A minibinder against an Acinetobacter XRE family regulator

An aspartate sat among the leucines and phenylalanines of the binding site on this target, an XRE family transcriptional regulator from Acinetobacter. It projected from a helix flanked by a loop near the amino terminus and by a helical segment from later in the chain.

Target sequence: MDYKDKFFPLDAENFIKDLSLLIKFYRLEKNMRQVDLAEAVEVSLSTIKRIENADTSVETGALLKTIWYLGILDQLSQALPKIKKNDVKHKRVRVGVVKDEDF

Starting minibinder, 90 residues: SEFEEAAVRFLVAFLGLEVMIYERTQAKGWEEFALTPETIARLRSHFAFAIRELERFRREAGGARREALSAQLRRARELHRRLEEVVRRQ

Predicted complex (target, then binder):
């Protein structure tokens, strides 16, 4: 359906491409190789390579752990009601398993 | 709508991260992050959309909502100027 100029301009393809660029930037800022990031977030090296290549087949959990670990999620969440950061940062590789009482 | 405003607020936050990264990578000389013409056009289009929608929301708003939208609009315009400076220096 063609909604001329009216609705949200980020399509999923371009969003994931931009997100992969942010991931690569923050990884390099931390002086991490892809294998180091893979170890830090407990996913395979292949998974990190797919994430940074904007592959849409990557598991949501792996993607969420990565953006949480790199601090990207914290910055994006500022557009929404705040999640309590001390709970999330303390468990940065486990963002997707934070219990309901931590919200 | 409240959904539309939240979506635009998210878009401005995402654009802010992107502008900061291009500023930092340009300062570091990280050429693999250099903006391509395709990316520049897309970012400009996203800024144009965000600013247009924020102006529309602000026209319809009053009180505290209008003040918050005014702050968001100033933020979006500031980020757009910063993007154009990155582009100019490249």
């Amino acid at each position: 359906m063609d909604y001329k100029d009216k609705f949200f301009p980020l399509d999923a393809e371009n969003f994931i491409k931009d997100l992969s660029l942010l991931i690569k930037f923050y990884r390099l800022e931390k002086n991490m190789r892809q294998v180091d990031l893979a170890e830090a977030v407990e996913v395979s090296l292949s998974t990190i390579k797919r994430i940074e290549n904007a592959d849409t087949s990557v598991e949501t959990g792996a993607l969420l752990k990565t953006i949480w670990y790199l601090g990207i999620l914290d910055q994006l969440s500022q557009a929404l009601p705040k999640i309590k950061k001390n709970d999330v940062k303390h468990k940065r590789v486990r963002v997707g398993v934070v219990k309901d009482e931590d919200f | 709508s409240e959904f539309e405003e939240a979506a635009v607020r998210f878009l401005v936050a995402f654009l802010g991260l992107e502008v900061m990264i291009y500023e930092r990578t340009q300062a570091k000389g990280w050429e693999e992050f250099a903006l391509t013409p395709e990316t520049i056009a897309r970012l400009r289009s996203h800024f144009a959309f965000a600013i247009r929608e924020l102006e529309r929301f602000r026209r319809e708003a009053g009180g505290a909502r209008r003040e918050a939208l005014s702050a968001q609009l100033r933020r979006a315009r500031e980020l757009h100027r910063r993007l154009e400076e990155v582009v100019r220096r490249q």

All structures and outcomes described here were computed predictions, and none was measured in an experiment.

The binder's first helix lay across the site, passing that aspartate, D18, and target F15, L22, F25 and L76. The loop after it reached target K24 and L28, and the second helix ran back toward target F7 and P9. Each trial made one or two substitutions in the incumbent, the best design so far, and only a variant that outranked the incumbent was carried forward.

Trial 1 made L11Y in the first helix. In simulations of the complex, the variant was predicted to bind about as favorably as the incumbent. The leucine had rested against target P9. The tyrosine could not be placed reliably, but the tie suggested that this position tolerated a larger side chain without profiting from it.

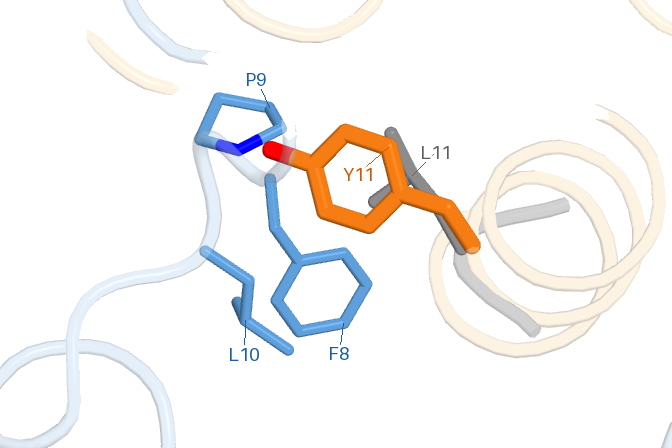
L11Y beside target F8, P9 and L10, with the old side chain in gray, the new one in orange and target residues in blue. In every panel, a dashed line is a polar contact in that particular model; some don't hold up in repeat predictions, and the text doesn't count them.

Trial 2 made F33R in the loop. Against the incumbent, it was predicted to bind worse. The phenylalanine had lain against target L21, K24, F25 and L28. No dependable pose emerged for the arginine, though a positive charge would plausibly suit this patch poorly, since it consisted of nonpolar side chains and a lysine.

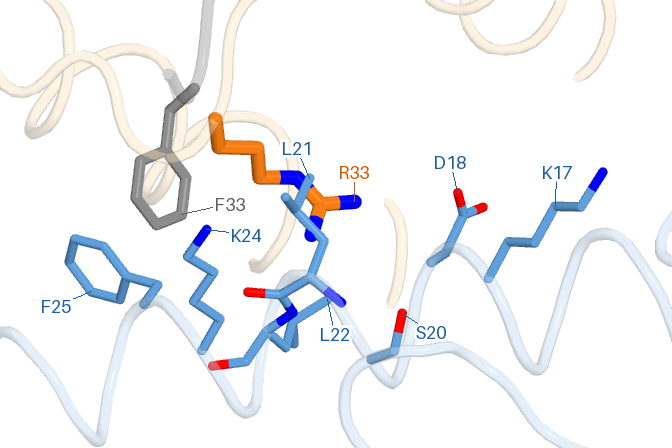
F33R, laid onto the earlier design's pose, near target L21, K24 and F25.

Trial 3 made F14Y in the first helix, a substitution expected to lower affinity. The phenylalanine had sat in the middle of the site among target F15, D18, L22 and L76. The tyrosine's position was uncertain. Its hydroxyl may have been crowded there, or stripped of water without finding a good hydrogen-bond partner.

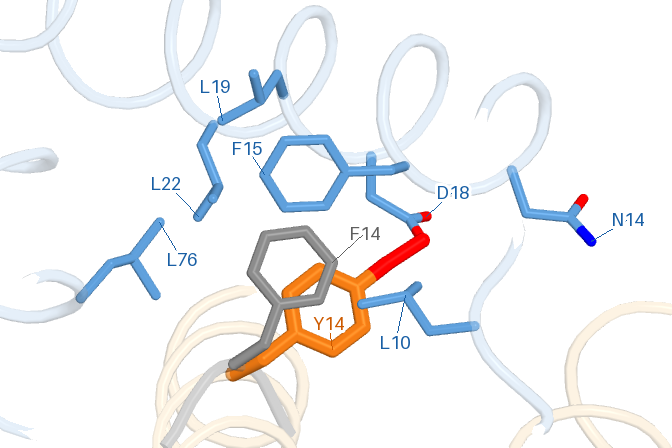
F14Y among target F15, D18, L22 and L76.

Trial 4 made K28N/F49A, one substitution in each helix. The modelled complex was less favorable than the incumbent's. Binder K28 had formed a salt bridge with target E29, and F49 had covered target F7 and P9. Losing either the charge or the ring could have been responsible, and the variant gave no trustworthy structure.

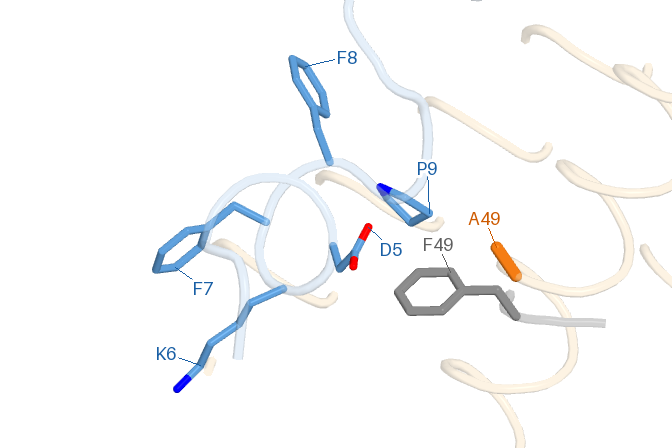
F49A beside target F7, F8 and P9.

Trial 5 made R9V/L11M in the first helix. The pair was predicted to bind about as well as the incumbent. The arginine had donated a hydrogen bond to the backbone of target A79, and the leucine had touched target P9. Neither new residue was placed with confidence, but a valine side chain cannot make that bond, which suggested that it was dispensable.

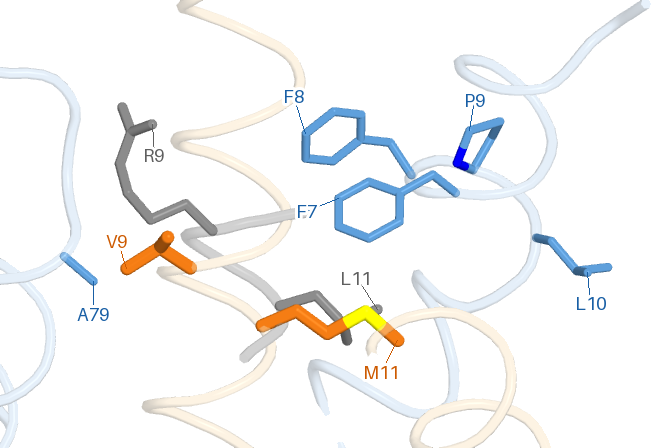
R9V and L11M with target P9, L10 and A79.

Trial 6 made K28R/W30Q, where the first helix ran into the loop. These substitutions were expected to reduce affinity. The lysine had paired with target E29, and the tryptophan had leaned on target F25 and L28. Because arginine kept the charge, loss of the broad indole ring seemed the likelier cause, although the changes were not separated and the new geometry was unresolved.

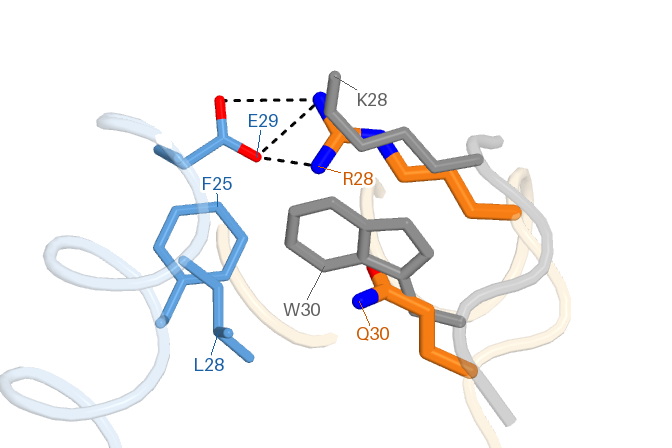
K28R and W30Q near target F25, L28 and E29.

Trial 7 made R24W/R52Q, in the first and second helices respectively. In simulation, the variant was predicted to bind less favorably than the incumbent. Binder R24 had lain against target F25, whereas R52 had no lasting contact. An arginine can stack well on an aromatic ring, and tryptophan may have fitted less easily, but without a reliable pose the cause remained open.

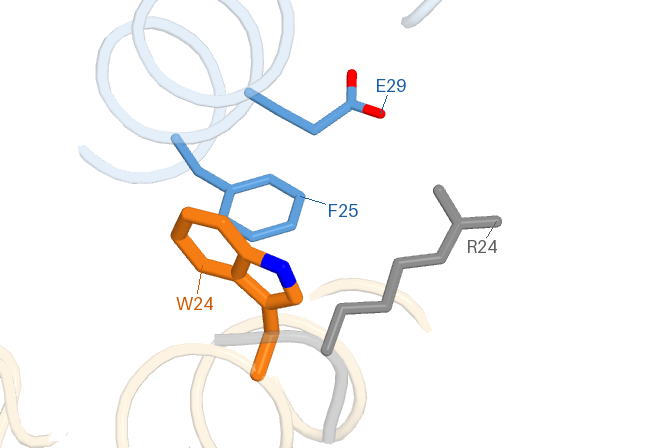
R24W beside target F25 and E29.

Trial 8 made F33M/H46K, in the loop and second helix. Its predicted binding was worse than the incumbent's. The phenylalanine had occupied the patch around target F25, and the histidine had met target P9 and L10. Both flat rings became flexible chains whose placement was uncertain, and either exchange could have loosened the packing.

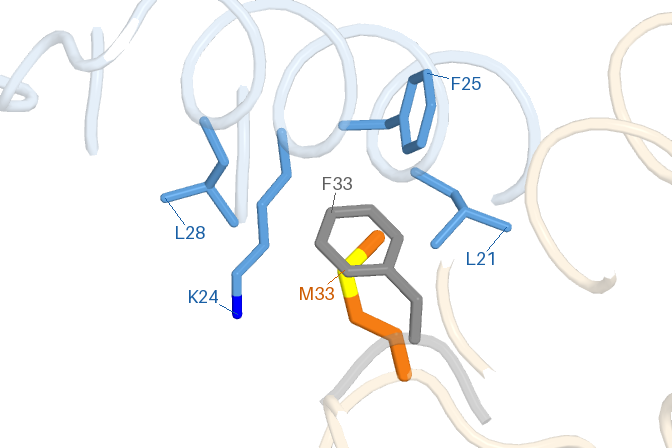
F33M with target L21, K24, F25 and L28.

Trial 9 made E18L in the first helix. It was expected to raise affinity greatly, and the variant became the incumbent. The glutamate had pressed against target D18, putting two negative charges close together. The leucine still touched D18 and also reached target L22, while binder E4 gained a contact with target F7. The large gain probably came from relieving the repulsion and extending the nonpolar surface in a single change.

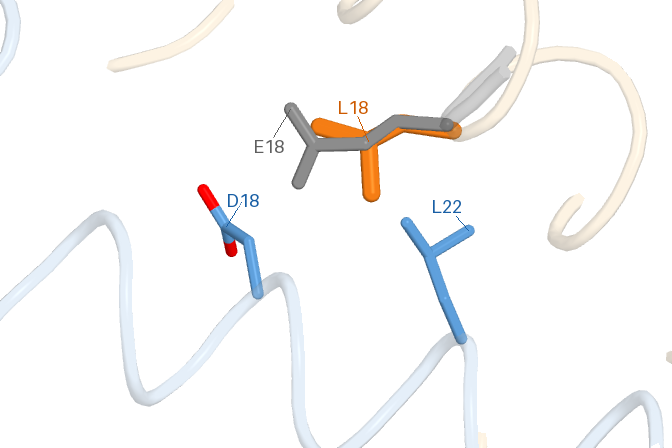
E18L beside target D18 and L22.

Trial 10 made E32W in the loop. In the modelled complex, it was predicted to bind less favorably than the new incumbent. The glutamate had formed a salt bridge with target K24, whereas the tryptophan merely lay against that lysine. Binder I21 picked up target L21, but the added packing apparently did not repay the lost charge pair.

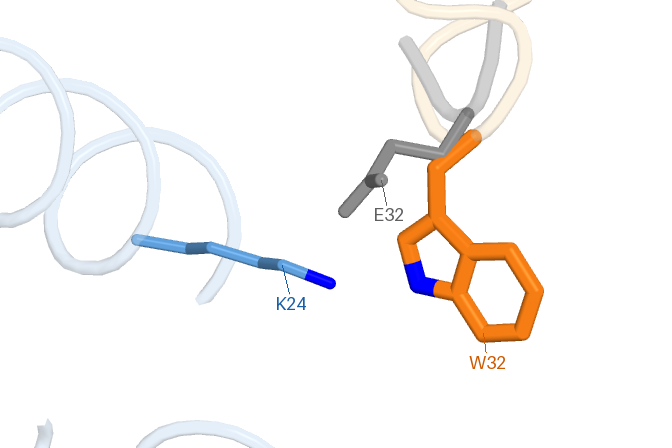
E32W beside target K24.

Trial 11 made R42G in the second helix. Compared with the incumbent, it was predicted to bind far worse. The arginine had rested on target N14 and formed a salt bridge with target D18, and glycine kept neither contact. This probably left the aspartate covered by the binder without a countercharge. Glycine may also have destabilized the helix.

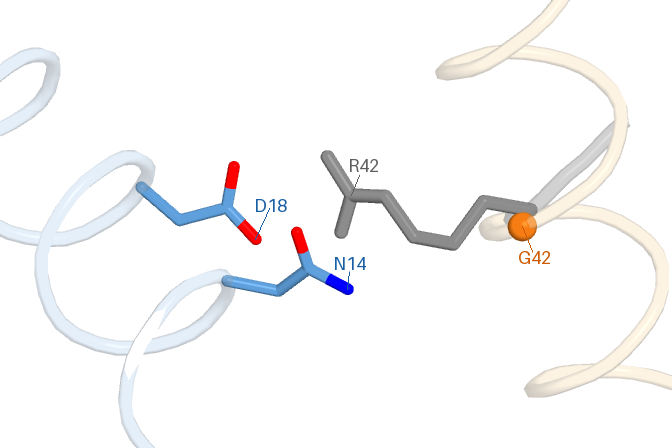
R42G near target N14 and D18.

Trial 12 made A7Y/T25A in the first helix. The pair was expected to raise affinity, and both substitutions were carried forward. Binder A7 had touched only target F8, but the tyrosine spread over target F7, F8 and P9 and hydrogen-bonded to the backbone of L10. Binder A25 kept the threonine's contact with target F25.

Elsewhere, binder I21 gained target L21 and Y26, binder L11 lost target F8 and P9, and R9 lost its hydrogen bond to the target backbone. The tyrosine's fit along the target loop offered the most visible explanation, although neither substitution was tested alone.

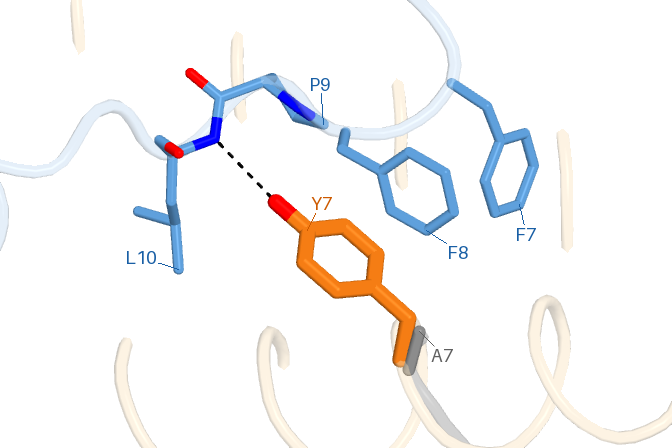
A7Y with target F7, F8, P9 and L10.

Trial 13 made E53F in the second helix. In simulation, it was predicted to bind about as favorably as the incumbent and was not kept. The glutamate had lacked a steady partner, while the phenylalanine reached target F7, and binder F3 gained target F8. Extra contact at this edge of the site seemed to be worth little.

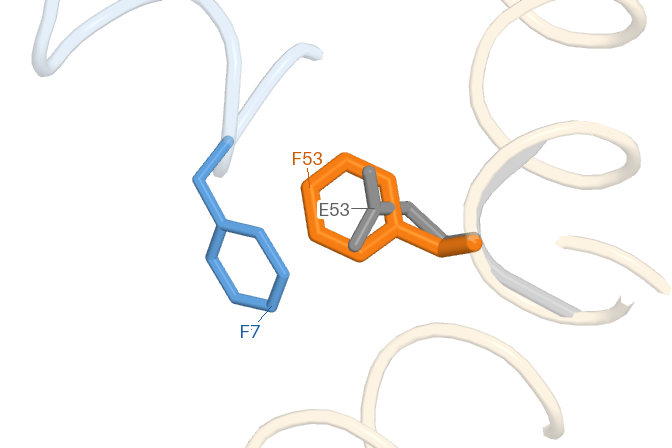
E53F beside target F7.

Trial 14 made M20D/I21M in the first helix. The variant was predicted to bind better than the incumbent and replaced it. Binder M20 had grazed target Y26 and Q75, and the aspartate grazed only Y26. The new methionine kept the isoleucine's contacts with target L21, L22 and F25 but lost Y26. Binder R9 regained its hydrogen bond to target A79, and binder F3 and K28 settled against target F8 and E29. A flexible, unbranched methionine may have let the helix seat better, but the contacts did not clearly explain the gain or assign it to either substitution.

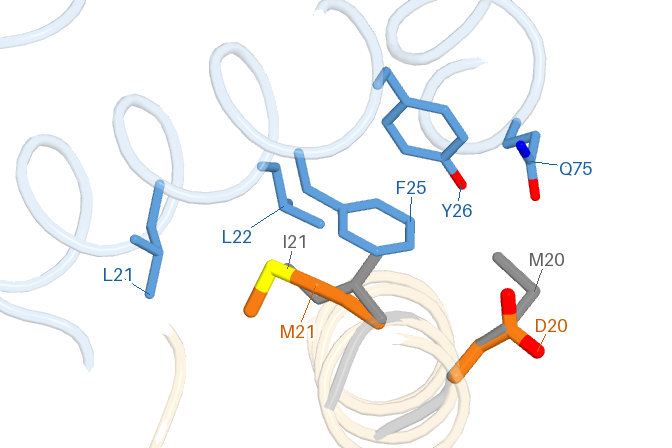
M20D and I21M with target L21, L22, F25, Y26 and Q75.

Trial 15 made F10Y/F14G in the first helix, a combination expected to lower affinity. Both phenylalanines had packed against target L10, F15 and L76, with F10 also reaching L80 and F14 reaching D18 and L22. The tyrosine only brushed target A79 and L80, and the glycine held no contact. Binder Y7 also lost its hydrogen bond. New peripheral contacts, including those of binder F49 with target Y3 and K6, apparently could not make up for the emptied hydrophobic center.

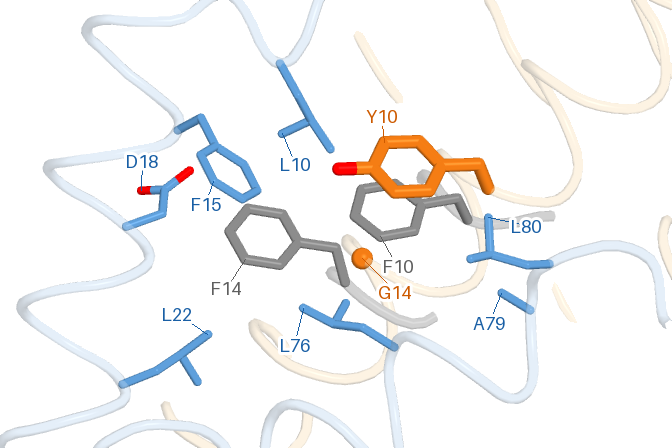
F10Y and F14G among target L10, F15, L22, L76 and L80.

Trial 16 made F14L/E53A, one substitution in each helix. The computed complex was about as favorable as the incumbent's. The leucine kept target F15 and L76 while giving up L10, D18 and L22, and the alanine lost a contact that binder E53 had by then made with target F7. Taken with the tyrosine and glycine variants, this suggested that position 14 needed a sizable nonpolar side chain, though not necessarily a ring.

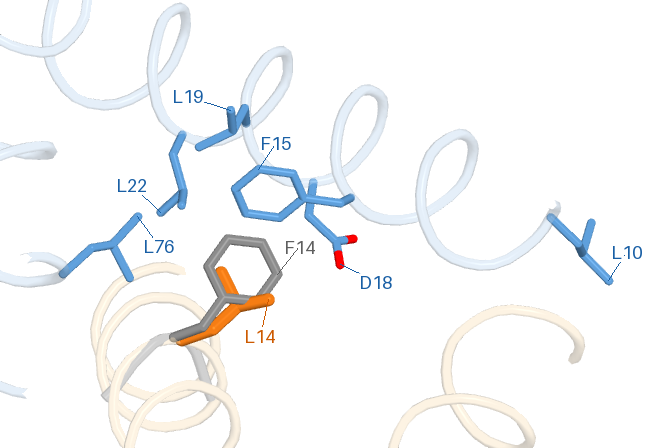
F14L among target L10, F15, D18, L22 and L76.

Trial 17 made L11D/M21E in the first helix. Relative to the incumbent, predicted binding was worse. The leucine had packed against target L10, which the aspartate scarcely reached. The glutamate kept the methionine's neighbors, target L21, L22 and F25, but binder F14 and L18 both lost target L22. Carboxylates are costly to remove from water, and either could have been penalized against these nonpolar surfaces.

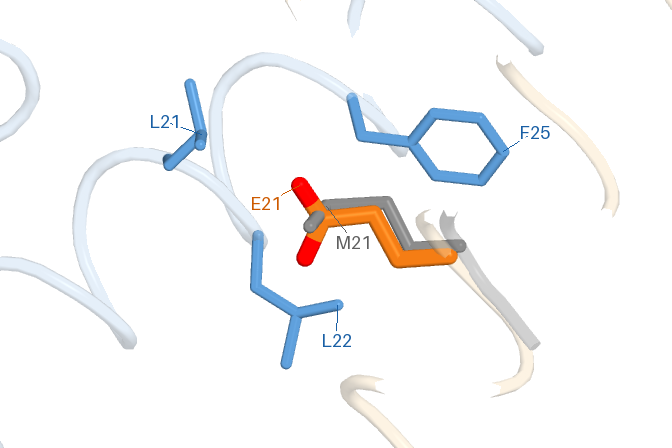
M21E beside target L21, L22 and F25.

Trial 18 made R9H in the first helix. It was expected to leave affinity about unchanged, and the incumbent stood. The arginine's hydrogen bond to the backbone of target A79 gave way to a glancing contact. As in trial 5, that bond appeared to contribute little.

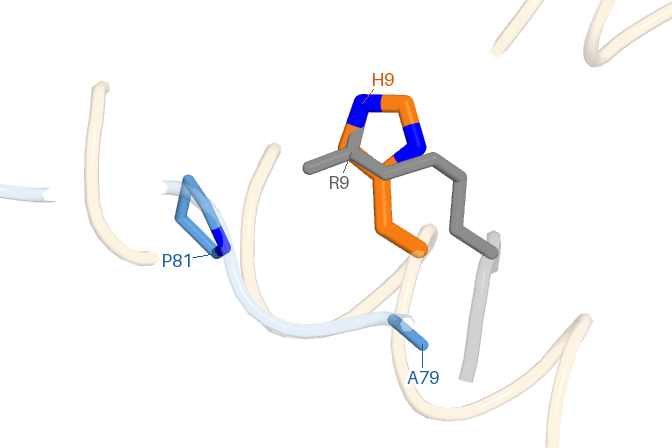
R9H near target A79 and P81.

The best design overall was the variant from trial 14, which carried A7Y/E18L/M20D/I21M/T25A. It was predicted to bind far better than the start, and its interface was modelled with confidence.

Final sequence: SEFEEAYVRFLVAFLGLLVDMYERAQAKGWEEFALTPETIARLRSHFAFAIRELERFRREAGGARREALSAQLRRARELHRRLEEVVRRQ

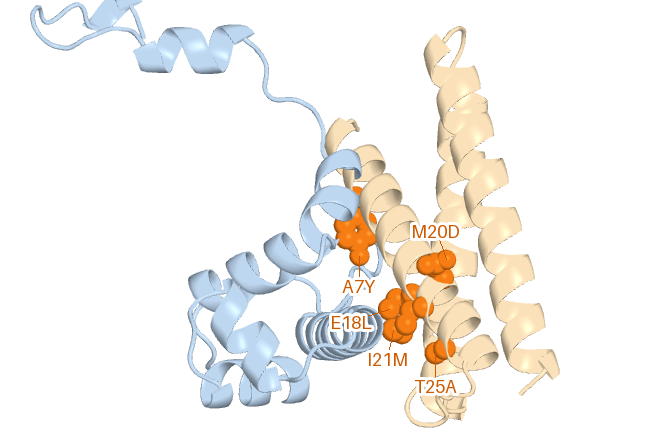
The whole final complex, with the target in pale blue, the binder in pale orange and side chains that differ from the start as orange spheres.

The predictions favored a binder with a nonpolar face on its first helix, where F10, F14, L17, L18 and M21 covered target F15, L21, L22 and L76, and with W30 and F33 in the loop against target F25 and L28. The largest effects centered on target D18, which was best met by leucine at binder position 18 and arginine at 42. Glutamate at 32 was preferred opposite target K24. Tyrosine at 7 with alanine at 25, and aspartate at 20 with methionine at 21, were favored as pairs. Binder R24, K28, W30, H46 and F49 seemed worth keeping, though each was changed only alongside another residue.

The predictions disfavored an acid beside target D18, the loss of the salt bridges from binder 32 and 42, charged side chains on the nonpolar patches, and a hydroxyl or a cavity at the hydrophobic center. Binder positions 9 and 53 were permissive, as was 11 for the large uncharged residues tried, and contacts added or removed at those margins made little predicted difference.